# Reshaping a minibinder against an Aquibium chaperone

The surface this binder covers, on a type III secretion system chaperone from Aquibium, combines a long helical face with neighbouring strands and loops. Acidic side chains lie among small and hydrophobic ones, offering both charged and nonpolar contacts to the 85-residue minibinder.

Target sequence: MDAGQTIRTLATKLGLSDTAFDADGRLTIELGRGAVLYAARLDDHVVEWSVPLPDIDFADPAMMWVMLEANLLGSGTGAGRLAVDGDHAAFFCERWVVRGMDEKETERRFDEMAAVAAYWLGEGADLLMEKAEQRRLRGARDAAPPAAGEEMLVMRA

Starting binder: MYEGLVKNVEKAHKRSKDVLEENPELARQNQALMAEFFAAVANAPDGSEEDHKKVMKNFKKVRKFMRENLGTPASIAAAVAAGRR

This is the structural model for those sequences.
């Protein structure tokens, strides 16, 4: 299938009418209660999916490190990745090469992607926030000045 | 201490304003969970491992309640499942 056929297949499966890429090759799918899924047609056979992660909305160094570590393990992101834009908004992203995909494979891949995105919208976001806070606390302890007596003794050595 | 977690809980609460105004029982439950979280933060000035565990337990508890009852992020899987039927 090409990118347009891929979207039509998923729109039919999800019960969505009038769902297609706009003139700029972009599509927004609202899934209720504020959940949003973006699709971008990068070319006729490549679709980039993006899911905003509103619970991960600050991008300090600790959070950046934790997000990079989550990407390295791979199992937490499936076939996709965690990403941050220029405004420090966090996303789960997945790129599809749709050439040769049939309707059944397309639906299966979408279900798998949705499950991973749901994890990062919930428990995954909590885990990242916990790990980032642990790094901040460790960094604050390591940056604390030594006790005044210790500092003076070190300087004399 | 825990400024990032506090900001997260406060922002999620603000996003839920309309749901909470329409659902007084959910508002009571949410307030109780937020109070427990803020109390855990206030009692953890030194950031001991035991205090950290208590803060994280209460953080996860209030955020789980918000996702299950007030928020939207967990709905993608449900929406996909509904579409398959």
């Amino acid at each position: 299938m090409d990118a347009g056929q891929t979207i039509r297949t998923l729109a039919t499966k999800l019960g969505l009418s009038d769902t297609a890429f706009d003139a700029d090759g972009r599509l927004t799918i609202e899934l209720g209660r504020g959940a949003v899924l973006y699709a971008a047609r990068l070319d006729d056979h490549v679709v980039e999916w993006s899911v905003p992660l509103p619970d991960i909305d600050f991008a300090d160094p600790a959070m950046m490190w934790v997000m990079l570590e989550a990407n390295l393990l791979g199992s937490g992101t499936g076939a996709g990745r965690l990403a941050v834009d220029g405004d420090h908004a966090a996303f789960f992203c997945e790129r599809w090469v749709v050439r040769g995909m049939d309707e059944k494979e397309t639906e299966r891949r979408f279900d798998e992607m949705a499950a991973v995105a749901a994890y990062w919208l919930g428990e995954g976001a909590d885990l990242l926030m916990e790990k980032a806070e642990q790094r901040r606390l460790r960094g604050a302890r390591d940056a604390a000045p030594p006790a005044a007596g210790e500092e003076m003794l070190v300087m004399r050595a | 201490m825990y400024e990032g977690l506090v900001k997260n809980v406060e922002k999620a609460h603000k996003r839920s304003k309309d749901v909470l105004e329409e659902n007084p029982e959910l508002a009571r439950q949410n307030q109780a969970l937020m109070a427990e979280f803020f109390a855990a933060v206030a009692n953890a000035p030194d950031g001991s491992e035991e205090d950290h565990k208590k803060v994280m337990k209460n953080f996860k508890k209030v955020r789980k309640f918000m996702r299950e009852n007030l928020g939207t992020p967990a709905s993608i899987a449900a929406a996909v499942a509904a579409g398959r039927r």

All structures and binding outcomes here are computed predictions, not measurements. Each variant makes substitutions in the working design, the best binder so far, and is compared with it.

## 1. Positions 52 and 72

The substitutions are H to F at position 52 and T to S at position 72. H52 rests against target Q134 and L137, while T72 grazes target R33. I read the pair as a predicted loss for binding. The variant has no reliable placement, and neither substitution can be blamed individually. The starting design stays.

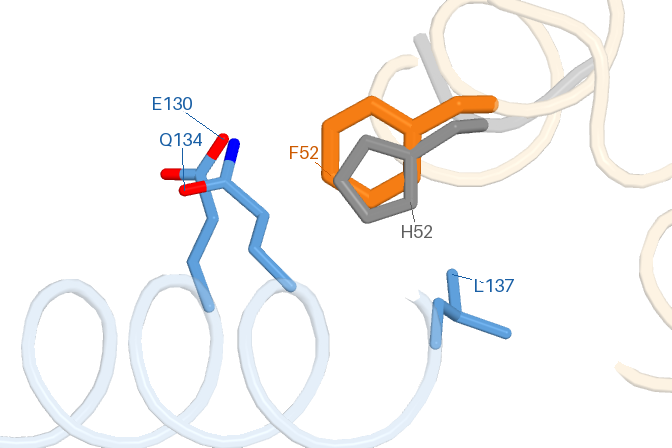
H52F overlaid on the earlier pose near target E130, Q134 and L137, with the old side chain gray, the new one orange and target residues blue, as in all close-ups. Only one of the repeated predictions is pictured each time, with dashes for its possible hydrogen bonds; only those that persist from model to model count as bonds in the text.

## 2. Position 11

K to R at position 11 changes a helix 1 residue that forms a salt bridge with target D57. The predicted interaction is essentially undisturbed. Arginine instead hydrogen-bonds to the backbone of target P54, perhaps trading one polar contact for another of similar worth. K11 stays.

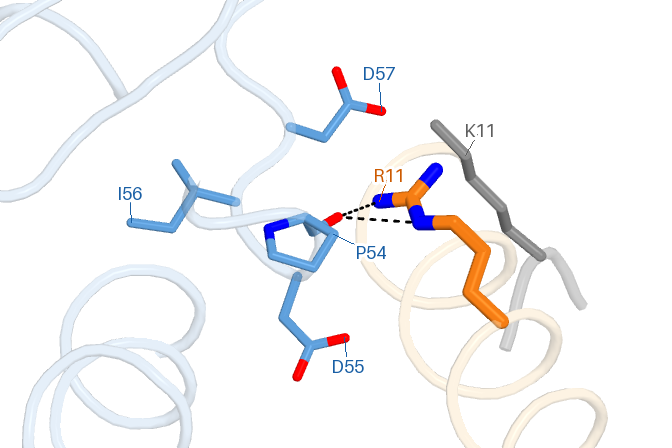
K11R beside target P54, D55 and D57.

## 3. Position 47

G to E at position 47 alters a loop residue that only brushes target R141. For this variant, predicted affinity declines. No dependable pose emerges; the loop may need glycine's flexibility more than a charge near that arginine. G47 stays.

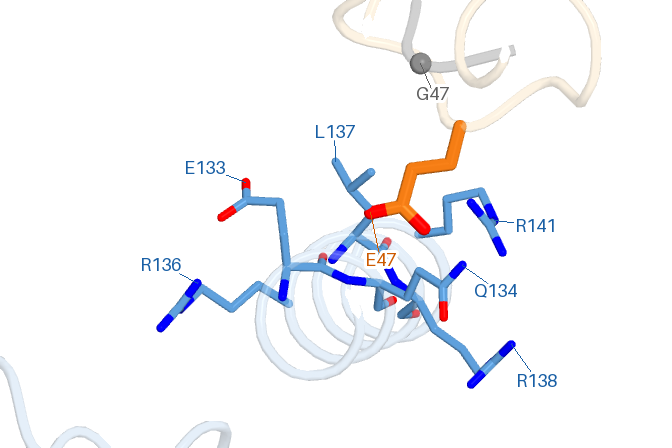
G47E overlaid on the earlier pose near target Q134, L137 and R141.

## 4. Positions 63 and 84

This variant combines R to T at position 63 with R to E at position 84. R63, in helix 3, pairs with target D55, while loop residue R84 skims target K13. With both in place, the binder is expected to bind worse. Its placement is uncertain. Losing positive charge against an acidic surface could be responsible, but the effects cannot be separated. Neither is kept.

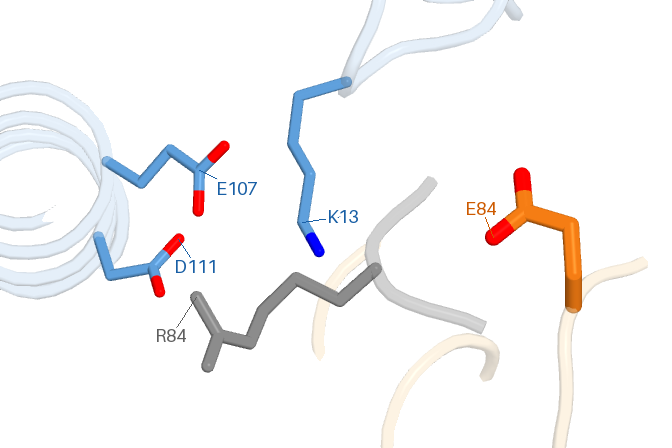
R84E overlaid on the earlier pose near target K13, E107 and D111.

## 5. Position 63

R to H at position 63 replaces only the arginine that bridges to target D55. Predicted affinity goes down, and the pose is unreliable. Histidine, like threonine, is shorter and largely uncharged, suggesting that the site needs reach and positive charge. R63 stays.

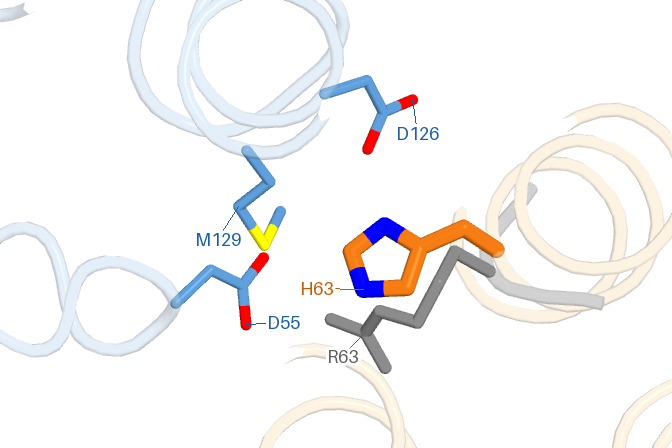
R63H near target D55, D126 and M129.

## 6. Position 8

N to T at position 8 changes a helix 1 residue that touches target M129 and hydrogen-bonds to the backbone of target D55. As I see it, this is a predicted gain for binding. Threonine keeps the methionine contact without the hydrogen bond, while binder R63 gains a salt bridge to target D126. The compact, partly nonpolar side chain may let its neighbours settle more favorably. T8 enters the working design.

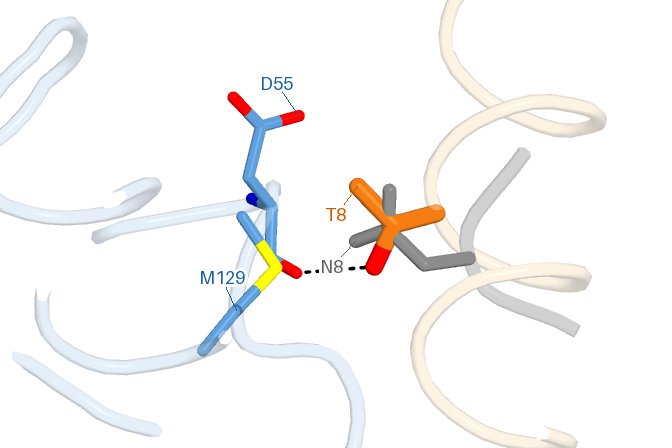
N8T beside target D55 and M129.

## 7. Position 77

A to L at position 77 enlarges a helix 4 residue that scarcely reaches target A114 and A118. Due to this substitution, the modelled interaction is greatly reinforced. Leucine nestles against target A114, A117, A118 and L121, probably filling a hydrophobic hollow above the small alanines. The pose also shifts, bringing binder R15 and D18 into polar contact with target R33. L77 is carried forward.

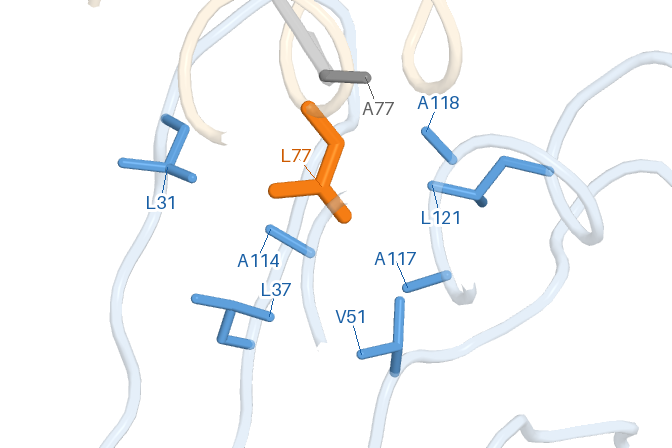
A77L among target A114, A117, A118 and L121.

## 8. Position 67

R to A at position 67 removes a helix 3 side chain that lies against target G122 and forms a salt bridge with D126. Predicted affinity holds steady. Alanine makes no lasting contact, but a new bridge between binder E49 and target R141 may compensate. Not every salt bridge appears essential. R67 stays.

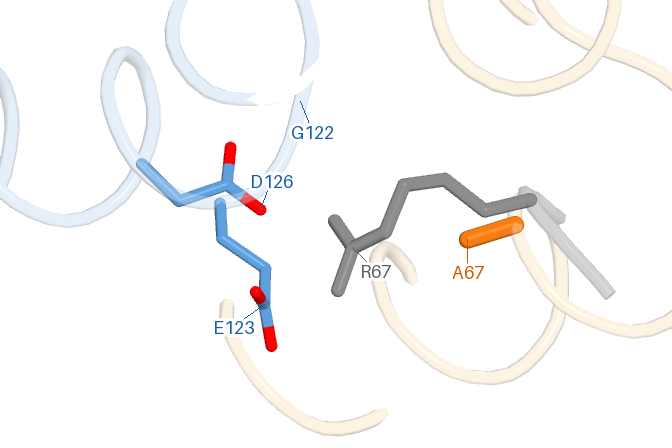
R67A near target G122, E123 and D126.

## 9. Positions 73 and 74

The substitutions are P to Q at position 73 and A to W at position 74, both in helix 4. P73 sits against target R33, G34, A35 and L121, and A74 also touches L121. With these in place, the binder is expected to bind far worse. Glutamine retains only A35 and L121, tryptophan gains no new partner, and binder R15 and D18 lose their bonds to target R33. Added bulk may unseat this corner, though either substitution could be responsible. Neither is kept.

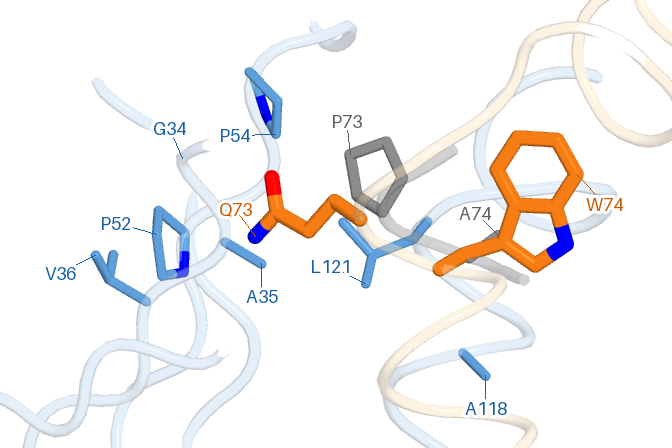
P73Q and A74W near target G34, A35 and L121.

## 10. Positions 11 and 52

This variant pairs K to R at position 11 with H to F at position 52. K11 now bonds to target D57 and the P54 backbone, while H52 meets target E133, Q134 and L137. Predicted affinity goes up. Arginine keeps the D57 bridge and hydrogen-bonds to the target D55 backbone, and phenylalanine extends its contact to target E130.

Broader contact at both sites may help, but neither substitution earns sole credit. Both appeared earlier without benefit, so context seems to matter. R11 and F52 join the working design.

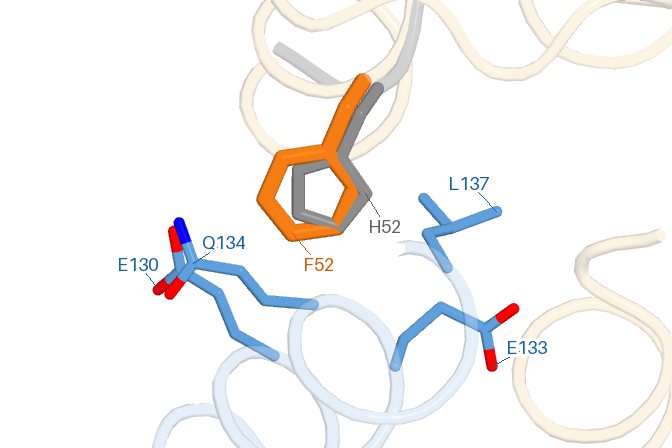
H52F against target E130, E133, Q134 and L137.

## 11. Position 19

V to I at position 19 enlarges a helix 1 residue in glancing contact with target R33. I read this as a large predicted loss for binding. No trustworthy pose results, and the slight original contact does not explain why. V19 stays.

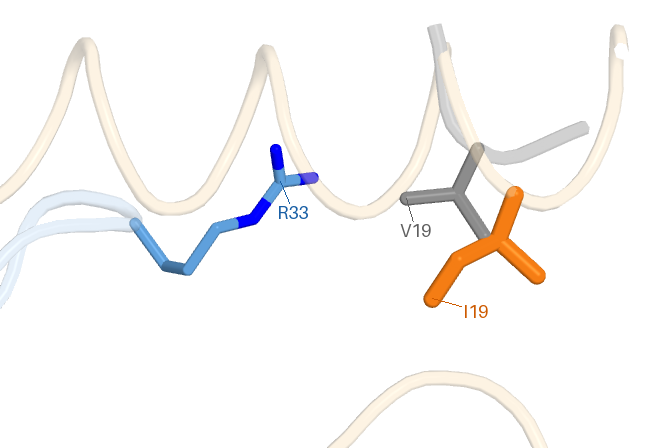
V19I overlaid on the earlier pose near target R33.

## 12. Position 15

R to K at position 15 changes a helix 1 residue with a salt bridge to target D55 and a backbone hydrogen bond with target R33. The modelled interaction remains about as strong. Lysine merely brushes R33, and binder T8 and R11 lose hydrogen bonds to target D55. These losses do not explain the steady outcome, though the positive charge is preserved. R15 stays.

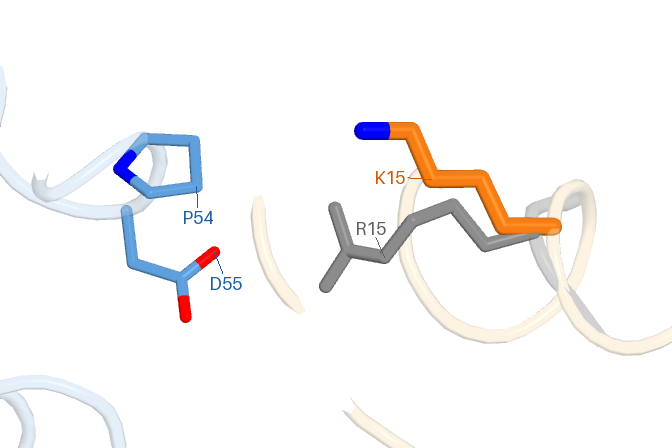
R15K near target P54 and D55.

## 13. Positions 72 and 77

Here T to S at position 72 accompanies L to H at position 77. T72 grazes target R33, while L77 lies against target A114, A118 and L121. For this variant, predicted affinity declines sharply. The pose shifts, serine makes no stable contact, and histidine moves to target L14 and D111, hydrogen-bonding to the latter. A polar ring probably suits leucine's hollow poorly, although serine may contribute, having appeared in another weaker variant. Neither is kept.

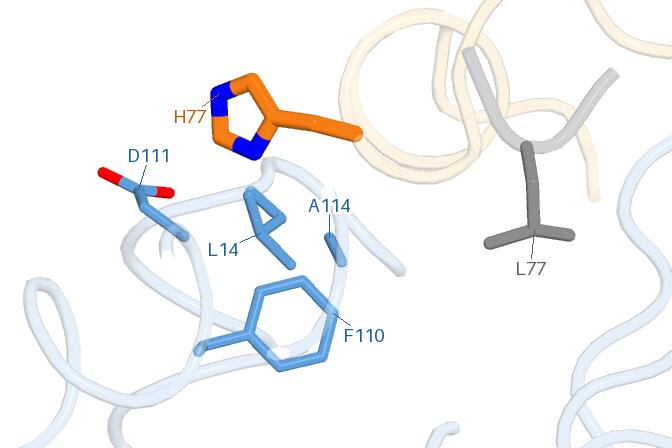
L77H near target L14, D111 and A114, with the old binder overlaid on the new pose.

## 14. Position 73

P to A at position 73 replaces only the proline lying against target R33, G34, A35 and L121. With alanine in place, the binder is expected to bind much worse. Alanine hardly reaches L121, and binder D18 and G71 lose their bonds to target R33. Together with the glutamine variant, this suggests that proline's compact, rigid ring seats helix 4. P73 stays.

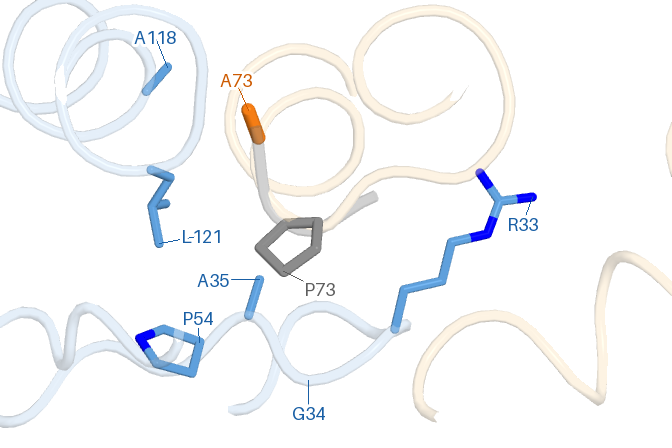
P73A near target R33, G34, A35 and L121.

## 15. Position 59

F to R at position 59 replaces a helix 3 ring resting on target D126 and M129. Predicted affinity falls steeply, and no convincing pose is found. Despite the nearby acid, this site probably needs nonpolar cover for the methionine. F59 stays.

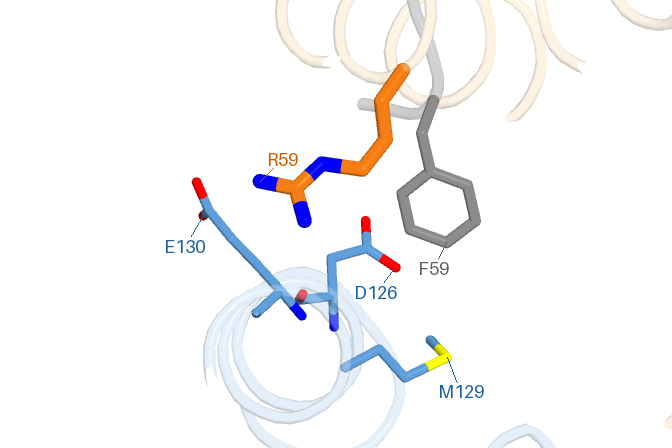
F59R overlaid on the earlier pose near target D126, M129 and E130.

## 16. Position 76

I to V at position 76 trims a helix 4 residue touching target L31, R33 and A35. To my eye, this is a non-event for predicted binding. Valine keeps the same partners, so the extra carbon seems dispensable. I76 stays.

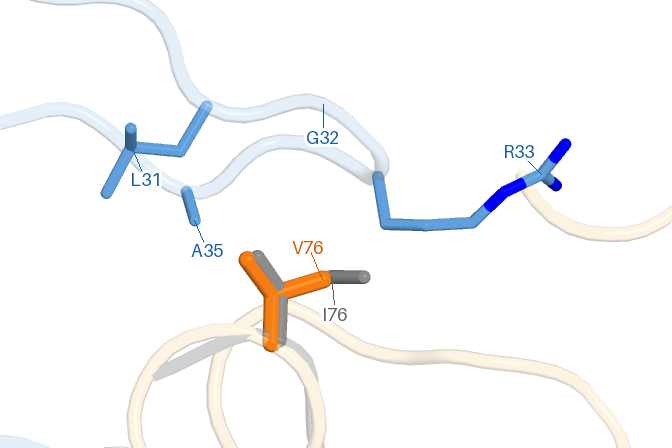
I76V beside target L31, R33 and A35.

## What this target wants

The best design is variant 10, carrying N8T, K11R, H52F and A77L. It has a confidently modelled interface and is predicted to bind far better than the start.

Final binder: MYEGLVKTVERAHKRSKDVLEENPELARQNQALMAEFFAAVANAPDGSEEDFKKVMKNFKKVRKFMRENLGTPASILAAVAAGRR

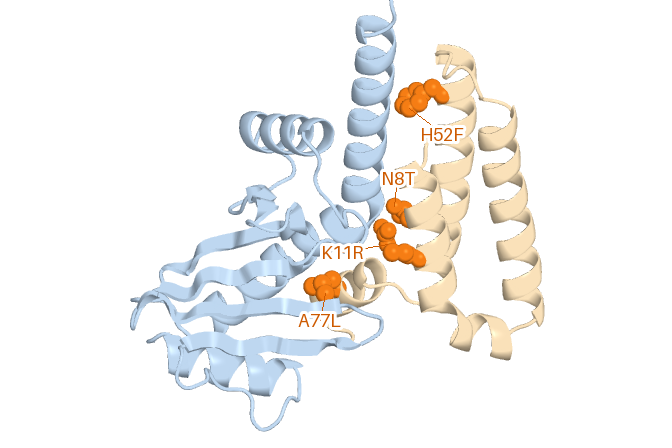
The final complex, with the target pale blue, the binder pale orange and the side chains that differ from the start as orange spheres.

The predictions favor a snug nonpolar anchor on binder helix 4: leucine at 77 against target A114, A118 and L121, proline at 73 against target R33 through A35, and isoleucine or valine at 76. Along helix 3, they favor phenylalanine at 59 over target M129, with threonine at 8 approaching the same methionine from helix 1.

For the acidic patch of target D55, D57 and D126, they favor arginine at binder position 63, while positions 15 and 67 are more forgiving. Arginine at 11 and phenylalanine at 52 are supported as a pair.

The predictions argue against replacing binder P73, charging position 59, shortening R63 and, less certainly, placing a polar ring at 77. They also favor leaving G47 and V19 alone, even though both make little contact with the target.